# Shaping a nanobody against the bacterial protein HPr

The surface our nanobody covers on the phosphocarrier protein HPr consists of helical stretches and the loops beside them. It mixes small and hydrophobic side chains with charged ones of both signs. Every structure and outcome here comes from computation, with no assay behind it.

The HPr sequence: MVETTVTVRHEVGLHARPAAIFVKTAQGFDSSITLTNLTRGSDPVDAKSIIAVFKIAIAKDHEVRIQADGPDEEAALQSLKGLIESNFGE

The starting nanobody: EVQLQASGGGFVQPGGSLRLSCAASGATVIVFTNGWFRQAPGKEREFVSAITPGSRPKHYYADSVKGRFTISRDNSKNTVYLQMNSLRAEDTATYYCAWGWAFLDEDDFQYWGQGTQVTVSS

Here is the predicted structure of the unmutated complex.
């Protein structure tokens, strides 16, 4: 199991297109992946579920924790962290 | 620093086949969306194919190449391939590999290789 903390800088946070891209990226990995909104103090949710990600209401400048556990956990973490840090390719 | 090296281009007769390779350094292919684009002289660059991150990738193809081209990835060699079969004169172009963090928009690709020339002519 690996984890990291990253800040979401996108104007809409993790909603709309950014959320769709994030969830689709997470679904490409075999590992279990969870996302926690540290700024709001949410429970961890399934990063592969768009509905679950919406429920933790990640807004601009919120700090989140990504956790990955599985055979491709390092690649999953690198890909999802890079996606957030690159502002979803924008 | 991510660097992409496209190779495998050449001269081929119509109906022939080529396999393009895109080798990467400074980054791991499975972490990115990997794509192929092409540009013929006097034309705009166009999307050819893409493969998404992860061990369960999705594969995408432009309509003009669907059924003839196959994108694949070999993670142990950190390389993306484009198998091009049943080549036609209109496939003549410089082919570029590109990588990006995001899903499937031409503007989402931040890293570009130099091109490799594919020429299909009788």
């Amino acid at each position: 199991m690996v984890e990291t903390t990253v800040t979401v800088r996108h104007e809409v946070g993790l909603h709309a297109r950014p959320a769709a891209i994030f969830v689709k990226t997470a679904q490409g990995f075999d590992s279990s992946i969870t996302l926690t909104n540290l700024t709001r103090g949410s429970d961890p949710v399934d990063a592969k579920s768009i509905i679950a990600v919406f429920k933790i209401a990640i807004a601009k400048d919120h700090e989140v924790r990504i956790q990955a556990d599985g055979p491709d956990e390092e690649a999953a973490l690198q890909s999802l962290k890079g996606l957030i840090e690159s502002n979803f390719g924008e | 620093e991510v660097q992409l090296q496209a190779s495998g281009g050449g001269f081929v007769q119509p109906g022939g086949s080529l396999r393009l390779s895109c080798a990467a350094s400074g980054a791991t292919v499975i972490v990115f969306t990997n794509g192929w684009f092409r540009q013929a002289p006097g034309k705009e660059r166009e999307f050819v194919s893409a493969i998404t991150p992860g061990s369960r990738p999705k594969h995408y193809y432009a309509d003009s190449v669907k059924g003839r081209f196959t994108i694949s990835r070999d993670n142990s060699k950190n390389t993306v391939y484009l198998q091009m079969n049943s080549l036609r004169a209109e496939d003549t172009a410089t082919y570029y590999c590109a990588w990006g963090w995001a899903f499937l928009d031409e503007d989402d690709f931040q890293y570009w290789g130099q091109g490799t020339q594919v020429t299909v002519s009788s």

Residues are numbered sequentially along each chain, without an antibody numbering scheme. At the start, the nanobody's CDR1 lies against HPr's helix around Ser79, while CDR2 meets the region around Gly28 and Asp30. CDR3 reaches from HPr's Leu83 across to Ile21 and Arg17.

Each step mutates the nanobody and compares the result with the template, the best design so far.

## Step 1: Ile30→Pro and Ser55→Thr

Ile30 in CDR1 only grazes HPr's Phe29 and Ala75. Ser55 in CDR2 makes a backbone-to-backbone hydrogen bond with HPr's Gly28 and also hydrogen-bonds to its Asp30 and Asp72.

The pair is computed to be unfavorable and is dropped. No reliable binding pose emerges. Proline restricts the backbone and threonine adds a branch close to it, so either could disturb its loop.

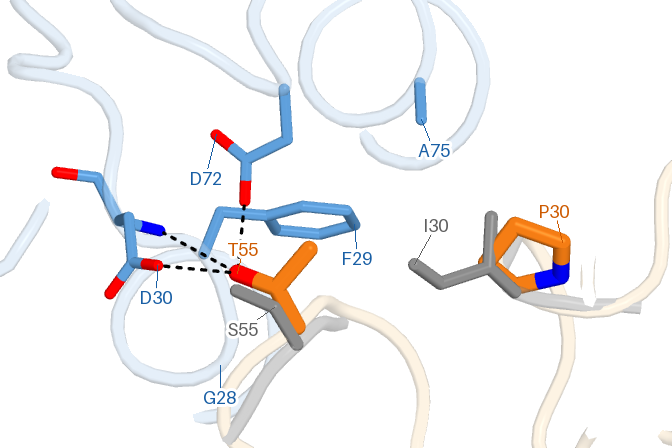
Ile30→Pro and Ser55→Thr, with old side chains in gray, new ones in orange, and HPr's Gly28, Phe29, Asp30, Asp72 and Ala75 in blue. Each close-up shows one of several predicted models, with close polar atoms joined by dashes; the description keeps to bonds found in a majority of the models.

## Step 2: Trp101→Leu

Trp101 in CDR3 spreads over Ser79, Gly82, Leu83 and Ser86 on an HPr helix.

Leucine is computed to be unfavorable, so tryptophan stays. The variant's placement is uncertain. Glycine and serine leave a shallow patch on a helix, which a flat ring probably covers better than a short, branched chain.

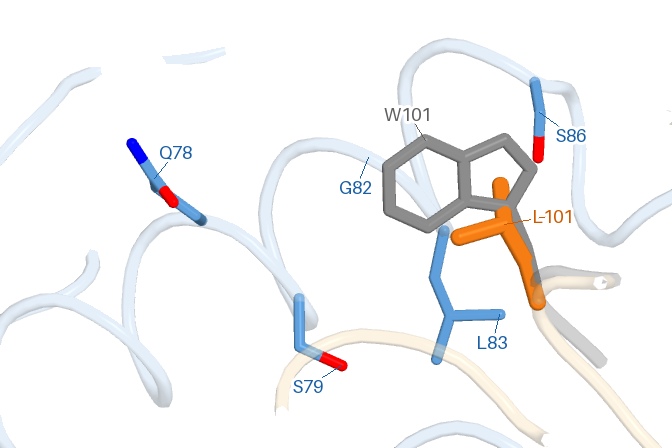
Trp101→Leu beside HPr's Ser79, Gly82, Leu83 and Ser86.

## Step 3: Gly54→Phe

Gly54 in CDR2 lightly brushes HPr's Gly28 and Phe29.

This mutation is computed to be strongly unfavorable and is discarded. The variant finds no convincing pose. There may be no room for a ring, or the turn may need a backbone shape that glycine adopts most easily.

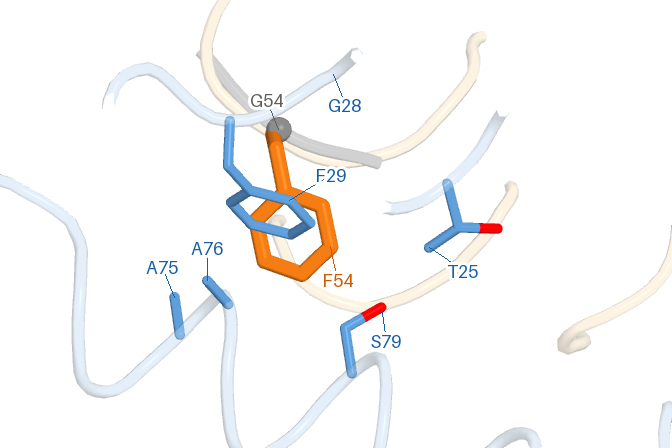
Gly54→Phe, laid onto the template's pose, near HPr's Thr25, Gly28 and Phe29.

## Step 4: Pro53→Leu

Pro53 in CDR2 rests against HPr's Phe29.

The computed effect is neutral, and the template keeps proline. Leucine touches HPr's Thr25 as well as Phe29, and the nanobody's Ile30 settles onto Ala75. However, its Arg56 loses a backbone hydrogen bond to HPr's Gly28, so the gains and the loss may cancel.

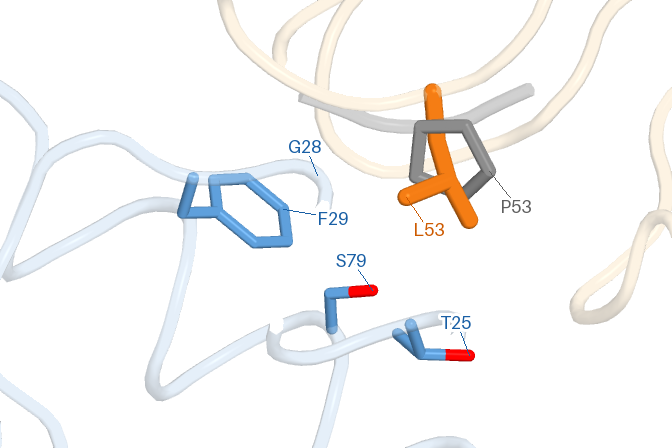
Pro53→Leu next to HPr's Thr25, Gly28 and Phe29.

## Step 5: Ser55→Asp

Ser55, bonded to HPr's Gly28, Asp30 and Asp72, now changes alone.

Aspartate is computed to be unfavorable and is not kept. There is no dependable pose to inspect, but repulsion is a likely cause: a negative charge replaces a hydrogen-bond donor beside two target carboxylates.

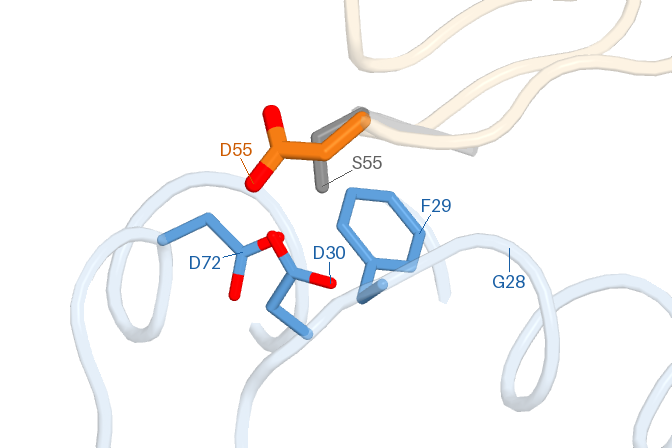
Ser55→Asp, laid onto the template's pose, with HPr's Gly28, Asp30 and Asp72.

## Step 6: Ile30→Leu and Ser55→Asn

These mutations replace Ile30, at the fringe of HPr's Phe29 and Ala75, and Ser55, with its bonds to Gly28, Asp30 and Asp72.

Together they are computed to be neutral, leaving the template as it is. Leu30 packs against HPr's Ala75, while Asn55 keeps the bonds to Gly28 and Asp72 but loses the one to Asp30. Both could be harmless, or one could offset the other.

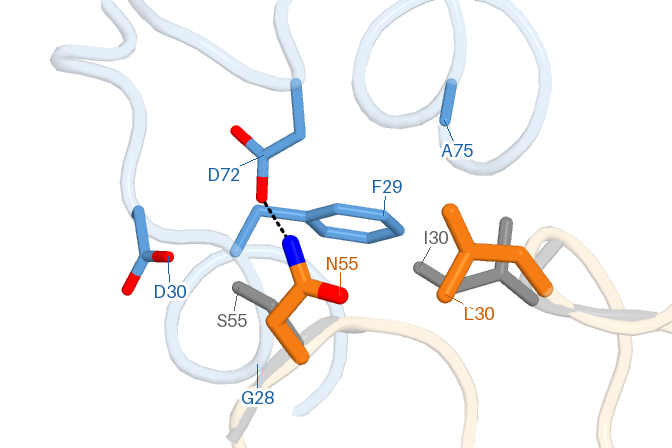
Ile30→Leu and Ser55→Asn among HPr's Gly28, Asp30, Asp72 and Ala75.

## Step 7: Trp101→Tyr

Tyrosine replaces the indole that covers HPr's Ser79, Gly82, Leu83 and Ser86.

The change is computed to be favorable, and Tyr101 joins the template. It retains the contacts with Ser79, Gly82 and Leu83 but no longer reaches Ser86. The smaller ring may sit more comfortably on the helix, though the contacts alone do not explain the gain.

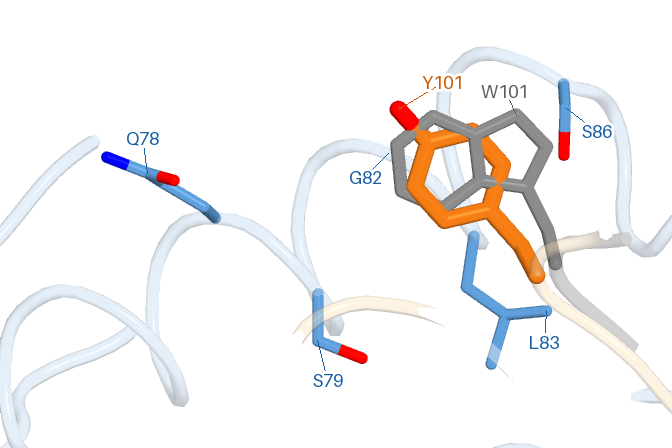
Trp101→Tyr over HPr's Ser79, Gly82, Leu83 and Ser86.

## Step 8: Asp108→Pro

Asp108 in CDR3 forms a salt bridge with HPr's Arg17.

Proline comes out neutral in the computation, so aspartate remains. Pro108 leans on HPr's Gly89, and the nanobody's Asp107 takes over the salt bridge. With a neighboring acid able to step in, Arg17 seems not to depend on one particular partner.

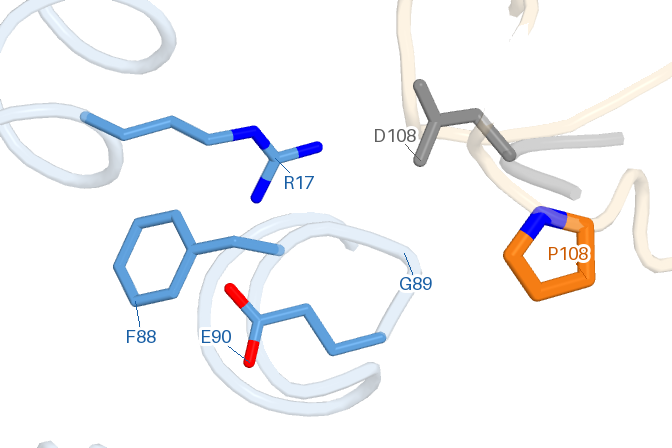
Asp108→Pro near HPr's Arg17, Phe88 and Gly89.

## Step 9: Ser55→Asn

Ser55 still bonds to HPr's Gly28, Asp30 and Asp72. This time asparagine arrives alone, in a template carrying Tyr101.

It is computed to be favorable and is carried forward. Asn55 holds the bonds to Gly28 and Asp72, and its neighbor Arg56 now packs against Gly28, although the nanobody's Asp108 loses its bridge to Arg17.

An uncharged amide can donate a hydrogen bond to Asp72 without the repulsion aspartate would bring, and its extra length may seat the loop better than serine. The contrast with step 6 could reflect either position 30 or position 101.

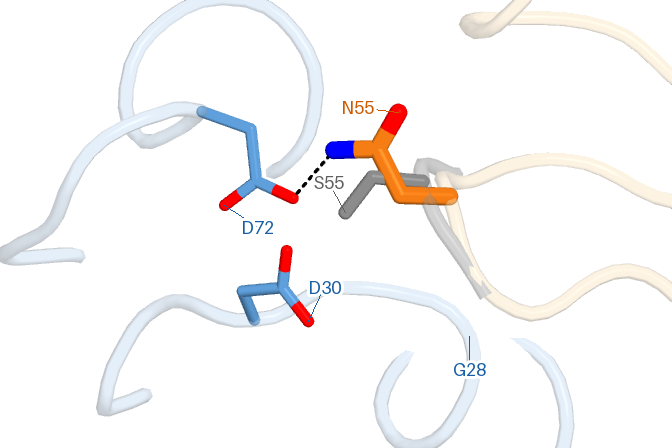
Ser55→Asn with HPr's Gly28, Asp30 and Asp72.

## Step 10: Tyr101→Leu

Tyr101 lies across HPr's Ser79, Gly82 and Leu83.

Here the computed effect is large and unfavorable, and tyrosine stays. Leucine reaches Gly82 and Leu83 but misses Ser79. Alongside step 2, this suggests that the patch needs the breadth of a ring as well as hydrophobic character.

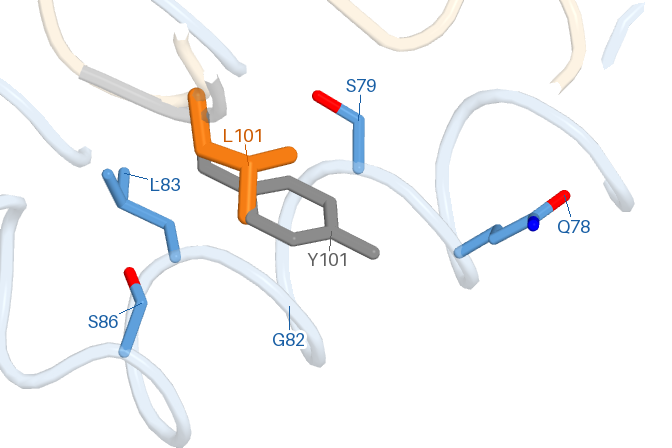
Tyr101→Leu against HPr's Ser79, Gly82 and Leu83.

## Step 11: Tyr101→Trp

Tryptophan returns in place of the tyrosine on HPr's Ser79, Gly82 and Leu83, now with Asn55 present.

The reversal is computed to be unfavorable and is set aside. Yet Trp101 regains HPr's Ser86, Arg56 packs against the target's Asp30, and Asp108 bridges to Arg17 again. These added contacts do not account for the result, but tyrosine is now preferred in two backgrounds.

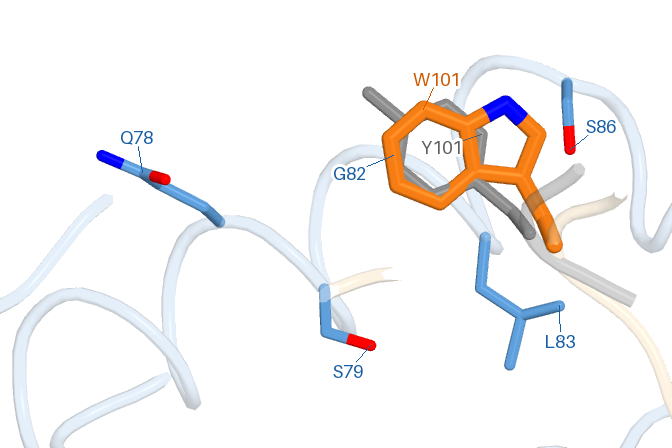
Tyr101→Trp facing HPr's Ser79, Gly82, Leu83 and Ser86.

## Step 12: Val31→Thr and Arg56→Val

Val31 in CDR1 nestles against HPr's Ala75, Gln78 and Ser79, with a backbone hydrogen bond to Ser79. Arg56 packs on HPr's Gly28, bonds to its backbone and forms a salt bridge with Asp30, while lying near the like-charged Lys48.

The combination is computed to be strongly unfavorable and is rejected. It yields no trustworthy pose. Threonine makes a packing site more polar and valine cannot form the salt bridge, so either or both may be responsible.

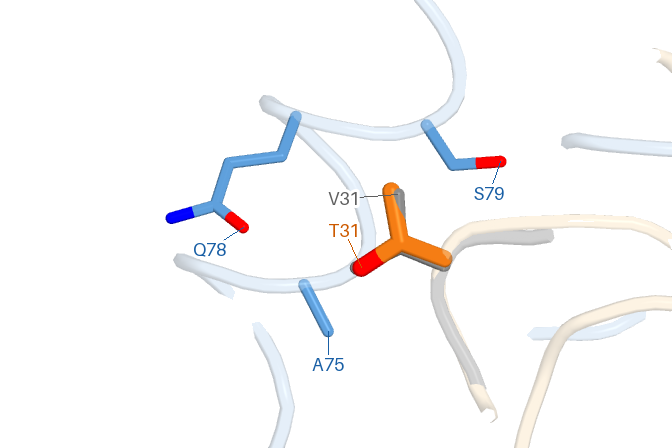
Val31→Thr, laid onto the template's pose, beside HPr's Ala75, Gln78 and Ser79.

## Step 13: Gly54→Pro

Gly54 has only glancing contact with HPr's Gly28 and Phe29.

Proline is computed to be highly unfavorable, so glycine is retained. Once more the complex is poorly defined. Two very different replacements have now fared badly, suggesting that glycine's small size or backbone freedom lets the neighboring residues reach their partners.

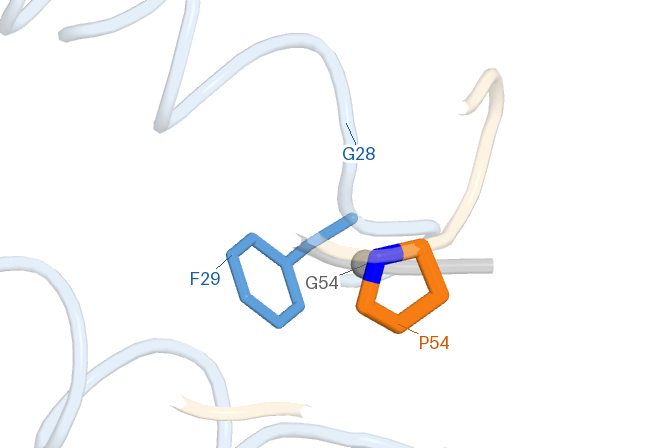
Gly54→Pro, laid onto the template's pose, by HPr's Gly28 and Phe29.

## Step 14: Arg56→Pro

Arg56 engages HPr's Gly28 through packing and a backbone bond, and its Asp30 through charge.

The mutation is computed to be strongly unfavorable and goes no further. No clear pose is predicted. Proline has neither a positive charge nor a backbone NH, so it would remove the salt bridge and could disrupt the pairing with Gly28.

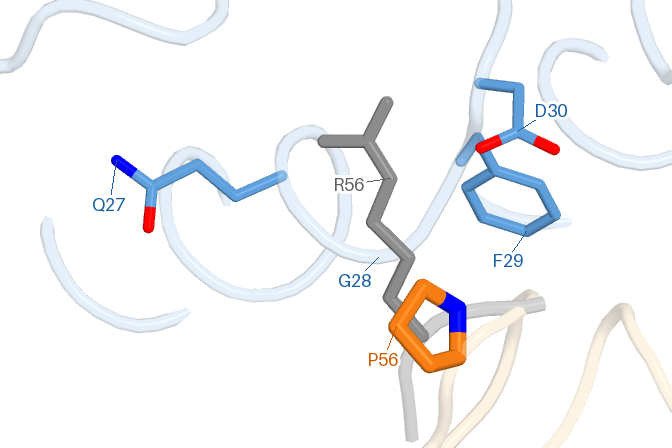
Arg56→Pro, laid onto the template's pose, near HPr's Gly28 and Asp30.

## Step 15: Pro53→Arg

In the current template, Pro53 touches both Thr25 and Phe29 of HPr.

Arginine is computed to be very unfavorable, and proline stays. The nanobody's position becomes uncertain. Since leucine was tolerated earlier, the likely trouble is placing a long, charged side chain against a largely nonpolar spot.

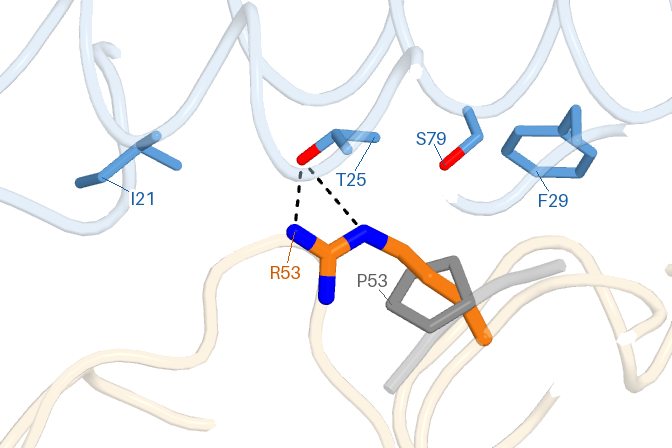
Pro53→Arg among HPr's Ile21, Thr25 and Phe29.

## Step 16: Val31→Ile

Val31 sits against HPr's Ala75, Gln78 and Ser79, with its backbone bonded to Ser79.

Adding one carbon is computed to be unfavorable, so the template keeps valine. Ile31 preserves all those contacts, but the nanobody's Ile30 leaves Ala75 and its Pro53 leaves Thr25. The extra bulk may nudge both loops away from the surface.

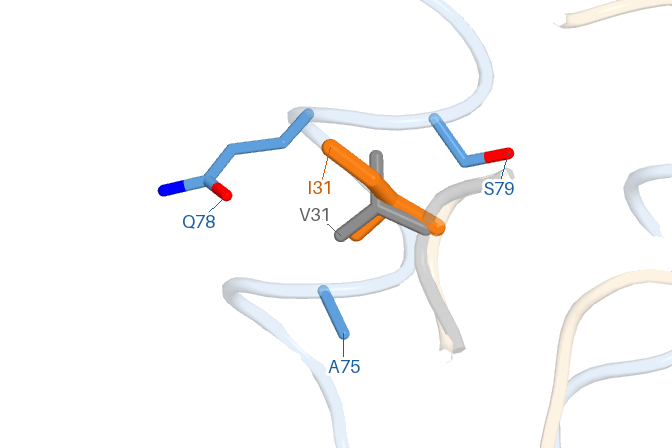
Val31→Ile against HPr's Ala75, Gln78 and Ser79.

## Step 17: Ile30→Leu and Arg56→Asn

Ile30 packs against HPr's Ala75, while Arg56 holds Gly28 and pairs with the target's Asp30.

This pair is computed to be strongly unfavorable and is not adopted. Leu30 still touches Ala75 and Asn56 still holds Gly28, but the salt bridge to Asp30 becomes a hydrogen bond. In CDR3, Tyr101 loses HPr's Ser79, while Ala102 gains Ile21 and Asp108 regains Arg17.

The missing charge is a plausible cause, consistent with the other replacements of Arg56. Leu30 is never tested alone, however, and may contribute.

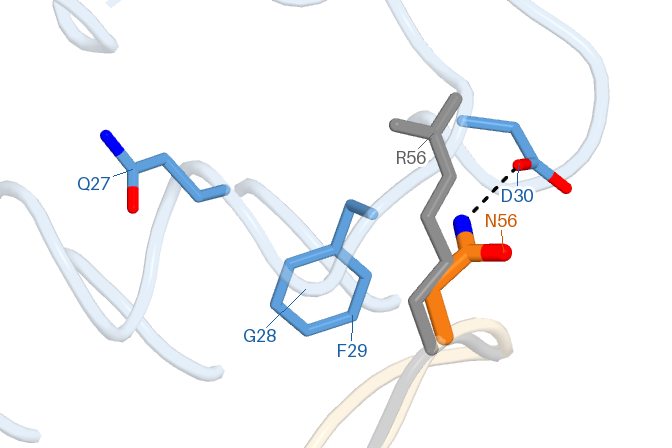
Arg56→Asn beside HPr's Gly28, Phe29 and Asp30.

## Step 18: Thr33→Ala and Lys58→Ser

Neither Thr33 in CDR1 nor Lys58 in CDR2 makes a lasting contact with HPr.

The two together are computed to be favorable, and both enter the template. Ala33 remains out of contact, but Ser58 hydrogen-bonds to HPr's Lys24. In CDR3, Ala102 and Phe103 now pack against HPr's Ile21, and Phe103 also meets Lys24.

Serine may relieve repulsion between the two lysines, and alanine may give CDR3 room to settle. The credit cannot be divided between them.

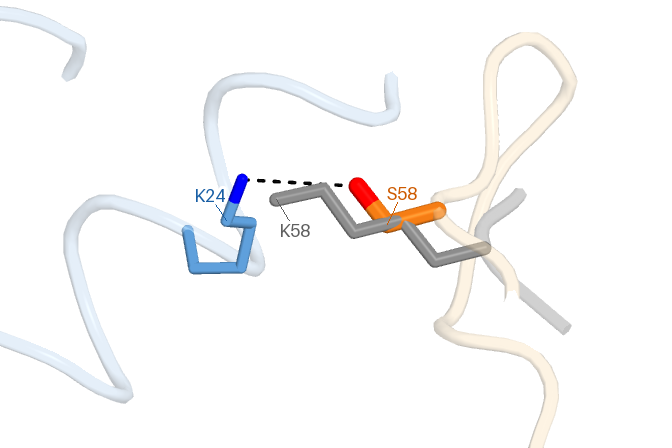
Lys58→Ser next to HPr's Lys24.

## Step 19: Pro53→Ile and Leu104→Val

Pro53 rests on HPr's Thr25 and Phe29, and Leu104 in CDR3 lies against its Arg17 and Ile21.

The computed outcome is strongly unfavorable, so neither mutation is kept. The variant has no well-defined pose. Both new side chains branch close to the backbone, which could distort their loops, and valine also has less reach than leucine. Either change might be the cause.

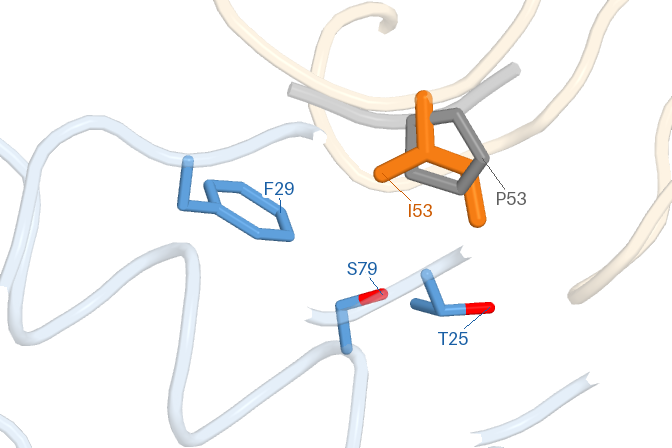
Pro53→Ile near HPr's Thr25, Phe29 and Ser79.

## What HPr wants from a binder

The best design is the template from step 18, carrying Thr33→Ala, Ser55→Asn, Lys58→Ser and Trp101→Tyr. It is computed to be far more favorable than the start, with a confidently predicted interface.

Its sequence: EVQLQASGGGFVQPGGSLRLSCAASGATVIVFANGWFRQAPGKEREFVSAITPGNRPSHYYADSVKGRFTISRDNSKNTVYLQMNSLRAEDTATYYCAWGYAFLDEDDFQYWGQGTQVTVSS

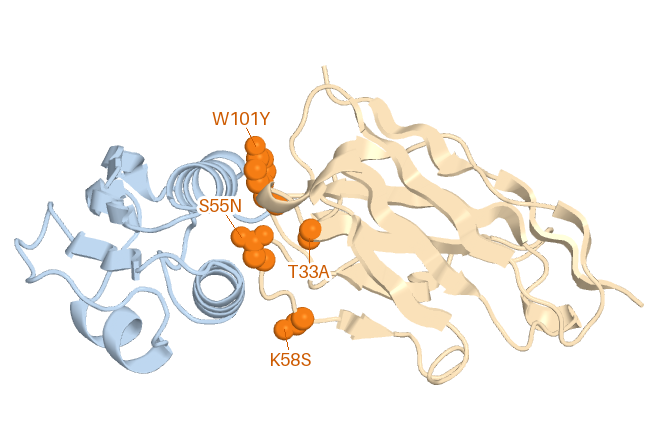
The final complex, with HPr in pale blue, the nanobody in pale orange and the side chains that differ from the start as orange spheres.

On HPr's helix from Ala75 to Leu83, the predictions favor a close fit. Nanobody position 31 does best with a compact valine, and position 101 with an aromatic ring, tyrosine ahead of tryptophan. Avoid extra bulk at 31 and leucine at 101.

Around HPr's Gly28, they favor a precisely shaped CDR2: a nonpolar residue such as proline at 53, glycine at 54, an uncharged asparagine at 55 facing Asp72, and arginine at 56 facing Asp30. Avoid arginine at 53, a bulky or rigid residue at 54, an acid at 55, and losing the charge or backbone bond at 56.

Near HPr's Lys24, the predictions favor serine at nanobody position 58, tested only together with alanine at 33. The final model covers HPr's Ile21 with the nonpolar Ala102, Phe103 and Leu104, and meets Arg17 with Asp105 and Asp108, though which acid supplies that charge appears flexible.